Design review of a minibinder against CheW

The target was the purine-binding chemotaxis protein CheW from a Methylobacteriaceae bacterium.

Target sequence: MSAGLANESSRRAASRSHEFVTISCADETFGLPVRAIRTVFRIERVTRVPRAPAEFVGLVNARGTIVPIFSLRRRLGLEPERAVVGALAIGLDRPGEAALLVDGVGDVVTLQGDLRVETPPHIGMARAGLISAVYRLDDRLLSILDIDALFRPYALSPVAA

Starting binder sequence: DDDDDEFRDVLYDVYDEAREYLQEFLENGDDDDEELLDEYAILFYELYLELVNAGDSEDREEIIEAARRKLERMREIAEEVLARRRRR

This is the structural model for those sequences.
């Protein structure tokens, strides 16, 4: 059995780095892992699904592929987006190829793993459940969205005809 | 494992076929068939939910059967919508 090559200097200096796209939602900024992003596009038309959860905006045709689209504003309990048509959406590399409606897409940042900090306890349980990690970024914190939690499925609401 | 991959592939194939029909409805018409198109959209969302929830393998055969029944109903809706449009 070969001993692992434990280079202490290499381990300390080479914390794994992670690339995130910054996204804006209202007055807040979040991160999404770059590897989870398939495409960025503008919404041209939306088909609504009756009785879908409020966070579900509808179905869109993204260059010949129909994908479900969810609103980040609505998922976070914020004031809904002013308009869906013309808004930016991020297509995600995951089952169903769902997309996330956002206010804006910013720069890519690269953050070392040792910049990761504990999620602040005052952030609230609802918000904390949507955050996978928090990193120090200069003199502020950048919350990384938990994509699986964002797209956690909800059953359709019963209809009372 | 390999059984999980096959299960997800079957669900994805059902979901992907359903998307093909929905593209046609969005591109070719809307008003006179609203109730049928609403039912189609509901069934499609339910297929999406089954696909994204496919990590639980306990009732795989039942899940696949339910998904195929939804697709069968969606095919019936598509055929009815197309038949209505030809009669107009």
């Amino acid at each position: 059995m070969s001993a692992g090559l434990a280079n202490e200097s290499s381990r300390r200096a080479a914390s794994r780095s992670h690339e995130f796209v910054t996204i804006s939602c209202a007055d807040e900024t979040f991160g999404l892992p770059v590897r989870a992003i398939r495409t960025v596009f503008r919404i041209e038309r939306v088909t609504r699904v009756p009785r879908a959860p409020a966070e579900f905006v509808g179905l869109v045709n993204a260059r010949g592929t129909i994908v479900p689209i969810f609103s980040l504003r609505r998922r976070l309990g914020l004031e809904p987006e002013r308009a869906v048509v013309g808004a930016l959406a991020i297509g995600l590399d995951r089952p169903g190829e769902a997309a996330l409606l956002v206010d804006g897409v910013g720069d890519v940042v690269t953050l070392q793993g040792d910049l990761r900090v504990e999620t602040p306890p005052h952030i609230g349980m609802a918000r904390a459940g949507l955050i996978s990690a928090v990193y120090r970024l200069d003199d502020r914190l950048l919350s990384i969205l938990d994509i699986d939690a964002l797209f956690r499925p909800y059953a359709l609401s019963p209809v009372a005809a | 494992d390999d059984d999980d991959d096959e299960f997800r592939d079957v669900l994805y194939d059902v979901y992907d076929e359903a998307r093909e029909y929905l593209q046609e409805f969005l591109e070719n018409g809307d008003d006179d068939d609203e109730e049928l198109l609403d039912e189609y959209a509901i069934l499609f969302y339910e297929l999406y939910l089954e696909l994204v929830n496919a990590g639980d393998s306990e009732d795989r055969e039942e899940i696949i059967e339910a998904a195929r029944r939804k697709l069968e109903r969606m095919r019936e809706i598509a055929e009815e919508v197309l038949a209505r449009r030809r009669r107009r």

All structures and binding effects described here were predicted by computation, and none was measured.

Round 1. Variant L22V/Y48L/L49F was predicted to be a much weaker binder than the starting design, which remained the template, the best design so far. In the template, Leu22 on helix 1 lay against target Leu59 and Ile66. On helix 2, Tyr48 covered target Pro68, Phe70, Gly96 and Ala98, and Leu49 met target Pro153 and Tyr154. The variant could not be placed reliably, perhaps because smaller side chains at 22 and 48 left nonpolar surface uncovered.

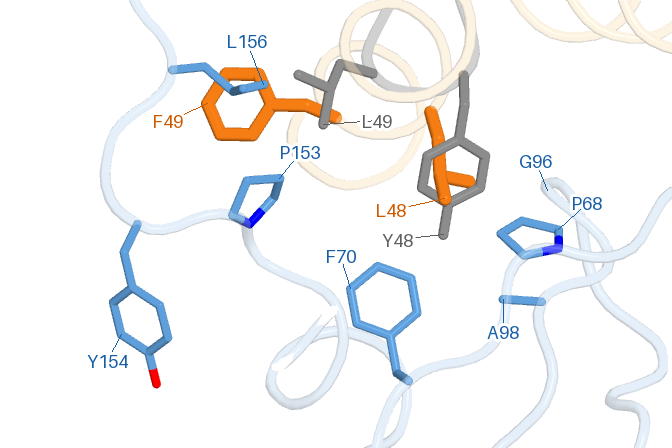
Y48L and L49F near target Pro68, Phe70, Pro153 and Tyr154, with old side chains in gray, new ones in orange and target residues in blue. Each close-up shows one of several predicted models, with close polar atoms joined by dashes; a bond that most other predictions lack is treated as absent in the text.

Round 2. R19M, I42L and N53M together appeared highly detrimental to predicted binding. Binder Arg19 had formed a salt bridge with target Glu97 and a hydrogen bond to the backbone of target Ile66, and methionine could supply neither. Binder Ile42 had touched target Pro50 and Leu156, and binder Asn53 had touched target Pro153. No dependable pose emerged to show which change mattered.

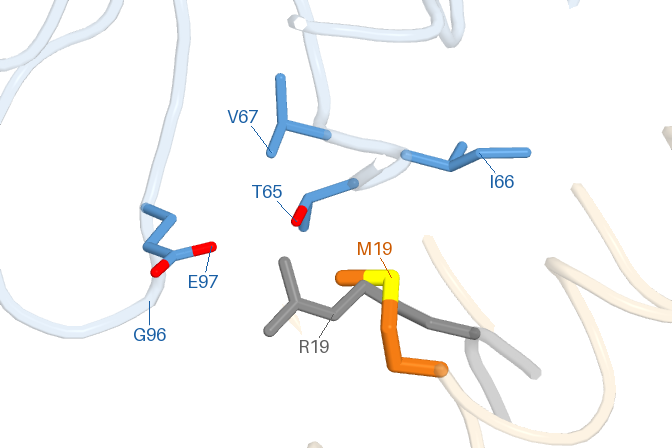
R19M beside target Thr65, Ile66 and Glu97.

Round 3. Our calculations indicated that Y15R, Y45Q and Y48N strongly disfavored complex formation. Binder Tyr15 had hydrogen-bonded to the backbone of target Gly96. Binder Tyr45 had rested among target Val49, Pro53, Phe56 and Leu156 while bonding to the backbone of Tyr154. The variant's placement was uncertain, but losing these rings along with that of Tyr48 probably removed much of the buried surface.

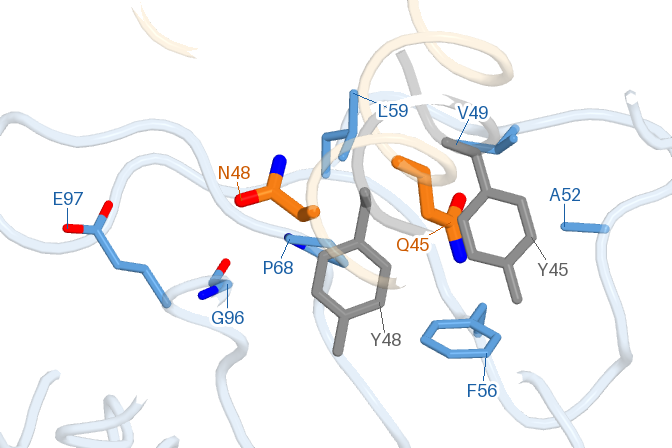
Y45Q and Y48N with target Val49, Phe56, Pro68 and Gly96.

Round 4. Variant L49R/N53Q behaved in the models as a binder roughly equivalent to the template, and was not carried forward. Binder Arg49 kept the leucine's contacts with target Pro153 and Tyr154, reached Ala155 and added a hydrogen bond to the Tyr154 backbone. Binder Gln53 still touched target Pro153. Arginine's long aliphatic stem may have stood in for leucine, although the added contacts brought no evident gain.

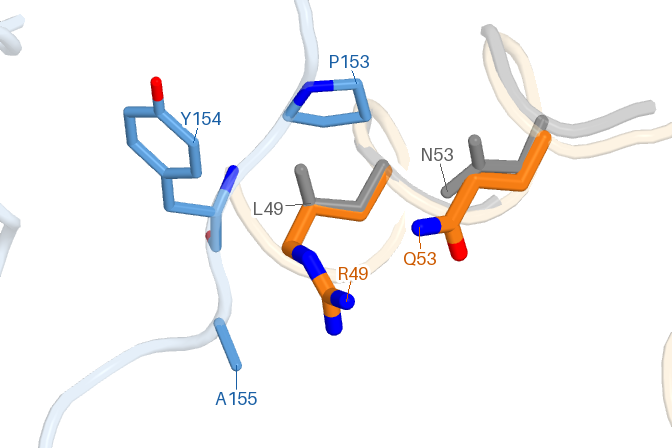
L49R and N53Q alongside target Pro153, Tyr154 and Ala155.

Round 5. R19L with I42V appeared very damaging to modelled binding, and no credible complex was obtained. Like methionine in round 2, leucine at binder position 19 lacked a polar group for the backbone of target Ile66. Valine also shortened the side chain facing target Pro50 and Leu156. Both rounds altered positions 19 and 42 together, so their effects could not be separated.

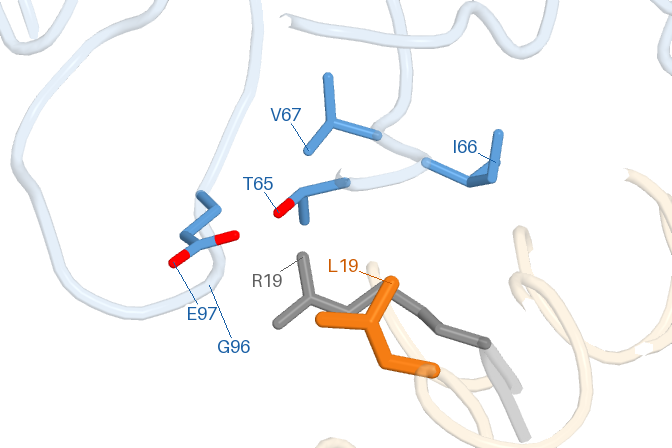
R19L near target Ile66, Val67 and Glu97.

Round 6. Our calculations indicated that L22Q, L26F, F44Y and L49M weighed heavily against complex formation. Binder Leu22 and Phe44 had both contacted target Leu59, a nonpolar spot that may have been poorly suited to an amide or a hydroxyl. The other replacements altered side chains that had leaned on target Thr47 and on target Pro153 and Tyr154. Without a trustworthy pose, this explanation stayed tentative.

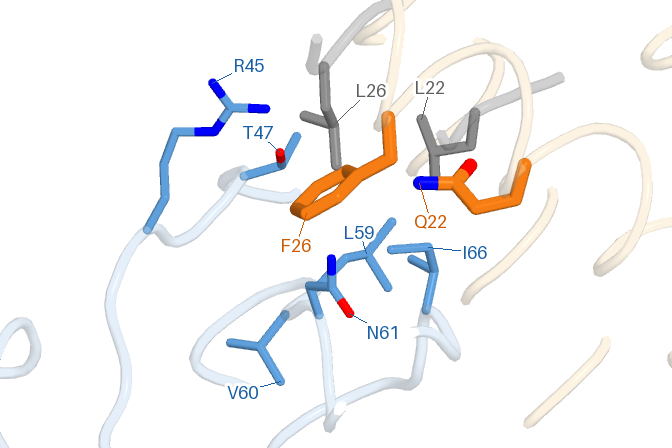
L26F and L22Q with target Arg45, Thr47, Leu59 and Ile66.

Round 7. Variant R19L/Y45K/Y48L/L51W was computed to be a severely compromised binder, with no well-defined position on the target. It gave up the polar bonds of binder Arg19 and the rings of Tyr45 and Tyr48, and put a bulky indole where binder Leu51 had met target Pro95. A charged lysine facing target Val49 and Phe56 was one plausible liability among several.

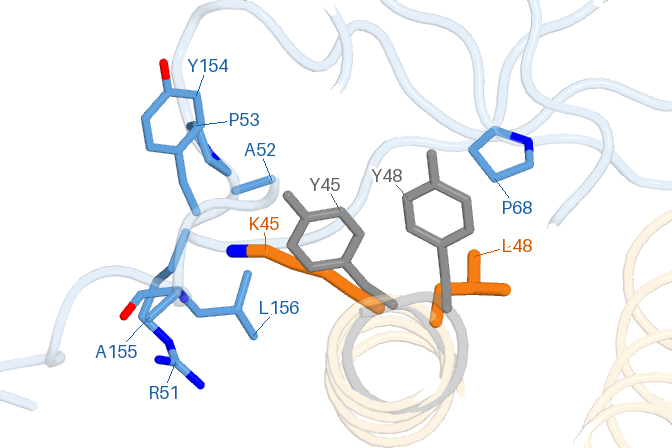
Y45K and Y48L, with the variant laid onto the template's pose, near target Pro53, Pro68, Tyr154 and Leu156.

Round 8. Y15S, Y45Q and E46S appeared strongly detrimental to predicted binding. Binder Glu46 had only grazed target Leu156, so the loss of the tyrosines facing target Gly96 and the Phe56 patch seemed the likelier cause. Keeping binder Tyr48, unlike in round 3, was not enough to give a reliable pose.

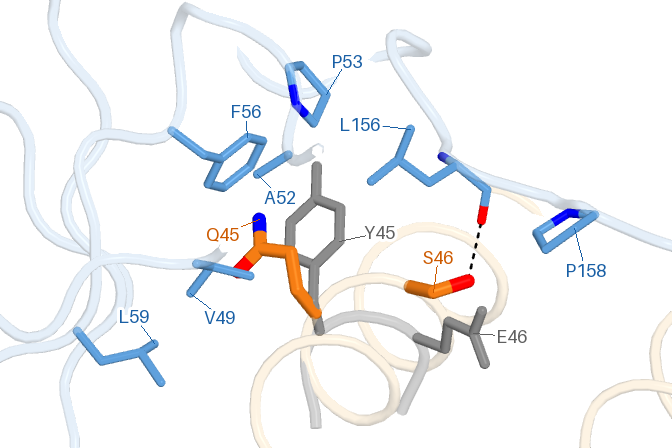
Y45Q and E46S near target Val49, Pro53, Phe56 and Leu156.

Round 9. Our calculations indicated that Y45W with E46A disfavored complex formation. Binder Trp45 still contacted target Pro53 and Phe56 and now lay against Phe70 and Tyr154, but it lost Val49, Leu156 and the hydrogen bond to the Tyr154 backbone. Binder Ala46 made no persistent contact. Binder Ile42 also parted from target Leu156, and binder Leu49 and Asn53 from target Pro153, suggesting that the larger ring may have displaced this target loop.

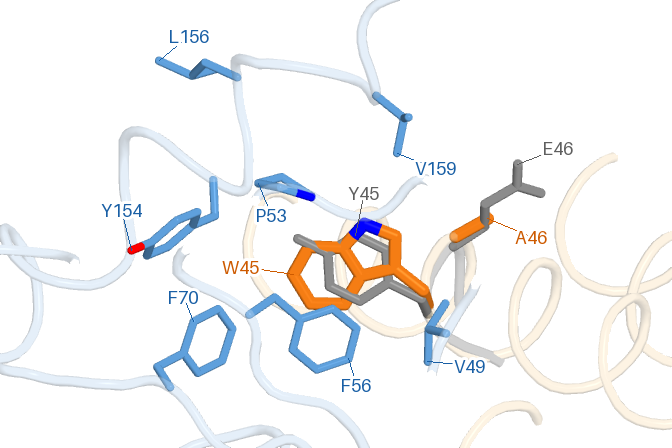
Y45W and E46A among target Phe56, Phe70, Tyr154 and Leu156.

Round 10. Variant Q23L/E50D behaved as a greatly improved binder in the predictions and became the template. Binder Leu23 lay against target Ile66, as glutamine had, while position 50 had no lasting target contact before or after. The contacts therefore did not explain the gain. Leucine was plausibly a better hydrophobic partner for isoleucine, but neither replacement was tested alone.

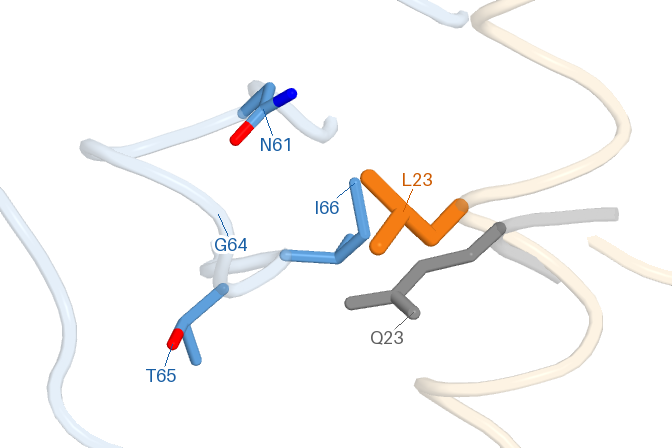
Q23L beside target Asn61, Gly64, Thr65 and Ile66.

Round 11. R19N, F44W, Y45F and Y48W appeared very harmful to computed binding. Binder Asn19 still touched target Ile66 but lost the backbone hydrogen bond and the Glu97 salt bridge. Binder Phe45, lacking a hydroxyl, lost the bond to target Tyr154 and retained only Pro53 and Phe56. Binder Trp44 extended to target Ile66 and Pro68, and binder Trp48 bonded to the backbone of target Glu97. These additions apparently fell short of the losses, which included binder Tyr15 leaving target Gly96 and binder Val52 leaving target Pro95.

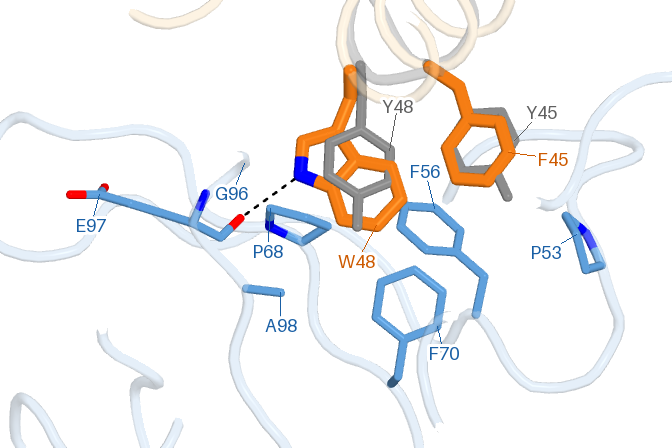
Y48W and Y45F with target Pro53, Phe56, Pro68, Phe70 and Glu97.

Round 12. Our calculations indicated that D38A, I42T and E46Q strongly disfavored association. Binder Asp38 had formed a salt bridge with target Arg48, whereas alanine kept only the Pro50 contact, and the bridge from binder Glu34 to the same arginine disappeared too. Binder Thr42 traded target Pro50 and Leu156 for Val49, and binder Gln46 merely brushed target Val159. Binder Leu37 gained target Thr47, while binder Leu49 lost target Tyr154. The missing charge pairing was a likely contributor.

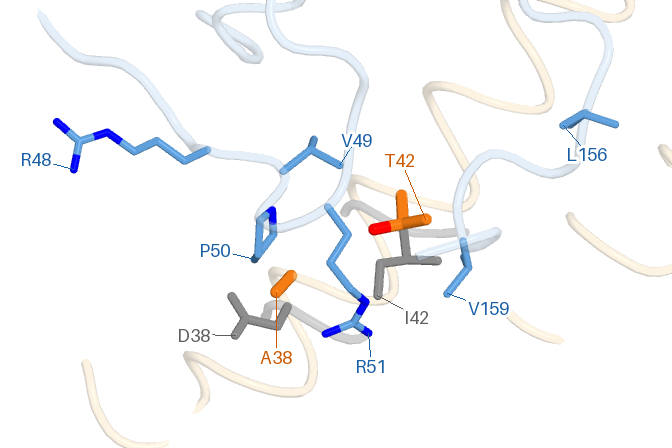
I42T and D38A near target Arg48, Val49, Pro50 and Leu156.

Round 13. Variant L23Y/F44Y/Y48I was predicted to be a far poorer binder and had no convincing pose. Tyrosines added bulk and polarity where the binder had met target Ile66 and Leu59, and a branched isoleucine replaced the flat ring over target Pro68 and Phe70. The result echoed the earlier variants lacking a ring at 48, although those also carried other replacements.

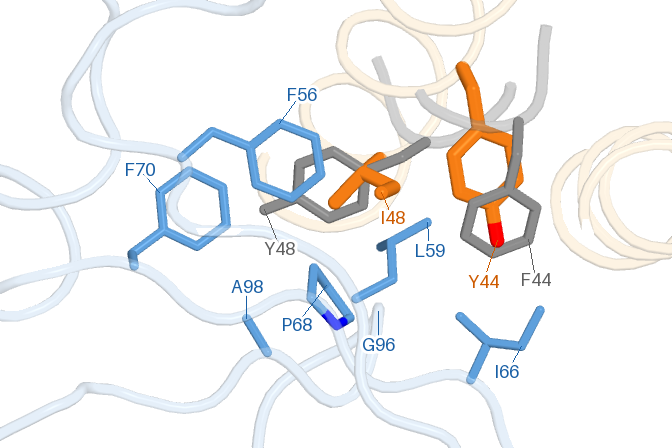
Y48I and F44Y with target Leu59, Ile66, Pro68 and Phe70.

Round 14. I42T with Y48W appeared detrimental to predicted binding. Binder Trp48 kept target Pro68, Gly96 and Ala98, exchanged Phe70 for Phe56 and Phe151, and hydrogen-bonded to the Glu97 backbone. Binder Thr42, however, only skimmed target Val49, Pro50 and Arg51. Binder Ala41 lost target Val49 and binder Val52 lost target Pro95, so looser packing along helix 2 may have outweighed the new bond.

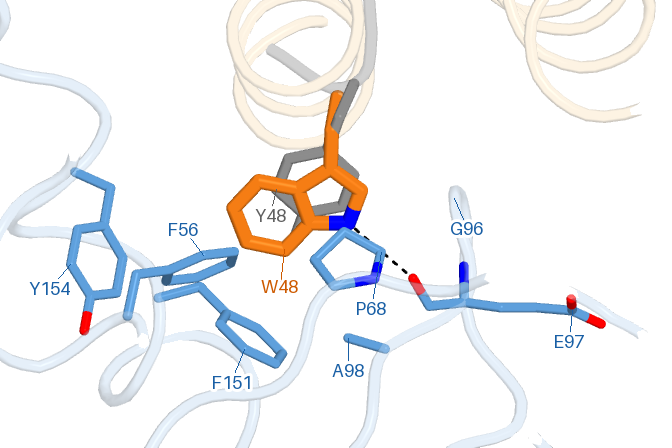
Y48W among target Phe56, Pro68, Glu97 and Phe151.

Round 15. Our calculations indicated that R19Q, L22F and I42T favored complex formation, and all three entered the template. Binder Gln19 gave up the salt bridge to target Glu97 but kept contact with Thr65 and Ile66, including the backbone hydrogen bond that the shorter asparagine had missed. Binder Phe22 reached target Thr47 as well as Leu59 and Ile66. Binder Leu37 gained target Thr47, and binder Phe44 gained target Ile66. This fuller packing may have offset the still marginal contacts of binder Thr42, the loss of binder Ala41 from target Val49, and the broken hydrogen bond between binder Tyr15 and target Gly96.

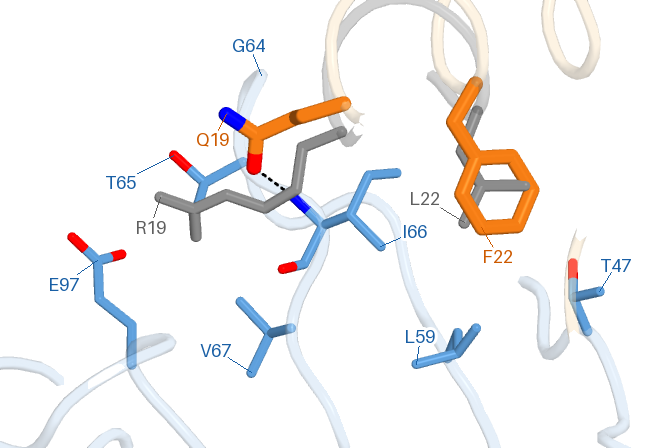
R19Q and L22F near target Thr47, Leu59, Ile66 and Glu97.

Round 16. Variant Q19V/F22L/T42I/Y48V behaved in the models as a badly compromised binder and sat differently on the target. Binder Val19 touched target Ile66 without a hydrogen bond, and binder Val48 kept target Pro68 and Phe70 but lost Gly96 and Ala98. The two restored starting residues did not recover their old roles: Leu22 now met target Val49, and Ile42 found no regular partner. The short valines may have been unable to hold the original orientation.

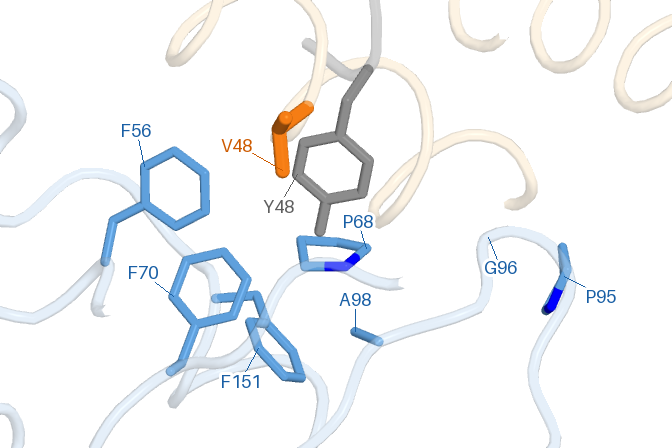
Y48V with target Pro68, Phe70, Gly96 and Ala98.

Round 17. E27D, G29V, Y48W and V52Q appeared beneficial to predicted binding and were kept. Binder Trp48 covered target Pro68, Phe70 and Gly96 and hydrogen-bonded to the backbones of Pro95 and Glu97. Where binder Val52 had simply touched target Pro95, glutamine bonded to its backbone and to target Arg94, and reached target Pro153. Binder Asp27 and Val29 only grazed target Arg45. Elsewhere, binder Tyr15 regained its bond to target Gly96, and binder Leu26 and Leu49 gained packing against target Arg45 and Pro153, respectively. Binder Phe22, Leu23 and Tyr45 lost target Thr47, Asn61 and Pro53, respectively. Given rounds 11 and 14, any benefit of Trp48 probably depended on its neighbors, perhaps Gln52.

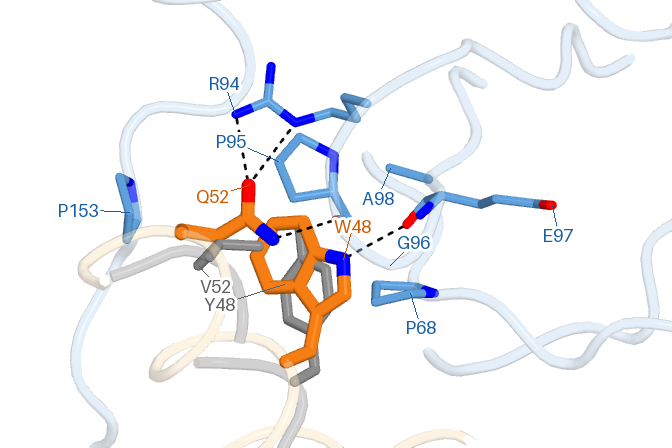
Y48W and V52Q beside target Pro68, Arg94, Pro95, Glu97 and Pro153.

The best design overall came from round 17 and was predicted to bind far better than the start. It carried Q23L and E50D from round 10, R19Q, L22F and I42T from round 15, and E27D, G29V, Y48W and V52Q from round 17.

Final binder sequence: DDDDDEFRDVLYDVYDEAQEYFLEFLDNVDDDDEELLDEYATLFYELWLDLQNAGDSEDREEIIEAARRKLERMREIAEEVLARRRRR

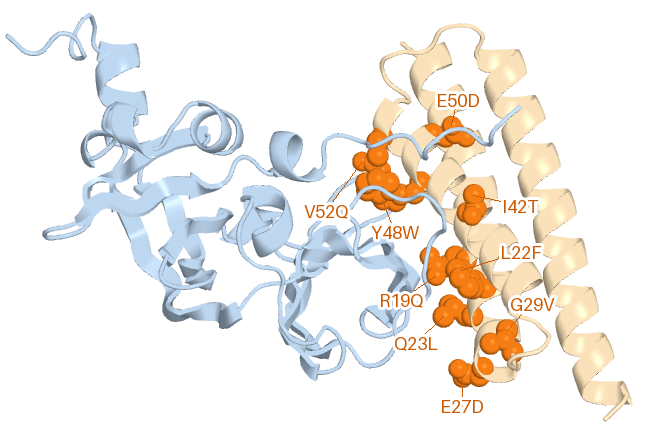
The whole final complex, with the target in pale blue, the binder in pale orange and side chains that differ from the start as orange spheres.

Because replacements always came in groups, the preferences at individual positions remained inferences. On helix 1, the predictions favored hydrophobic residues such as Phe22 and Leu23, which joined Phe44 of helix 2 over the target's Leu59 and Ile66 patch. They also favored a long hydrogen-bond donor at 19, glutamine or arginine, for the backbone of target Ile66, and retention of Tyr15 against target Gly96.

On helix 2, the predictions favored Tyr45, with its ring on target Val49 and Phe56 and its hydroxyl at the target Tyr154 backbone. Position 48 fared best with an aromatic ring over target Pro68 and Phe70, either tyrosine or, alongside Gln52, tryptophan bonding to the target loop from Arg94 to Glu97. Acidic residues at 34 and 38 suited target Arg48, while binder positions 42, 49 and 53 tolerated some change. The predictions disfavored combinations that put nonaromatic residues at 45 or 48, short or nonpolar ones at 19, or small or polar ones at 22, as well as those that removed the hydroxyl at 45 or the negative charge at 38.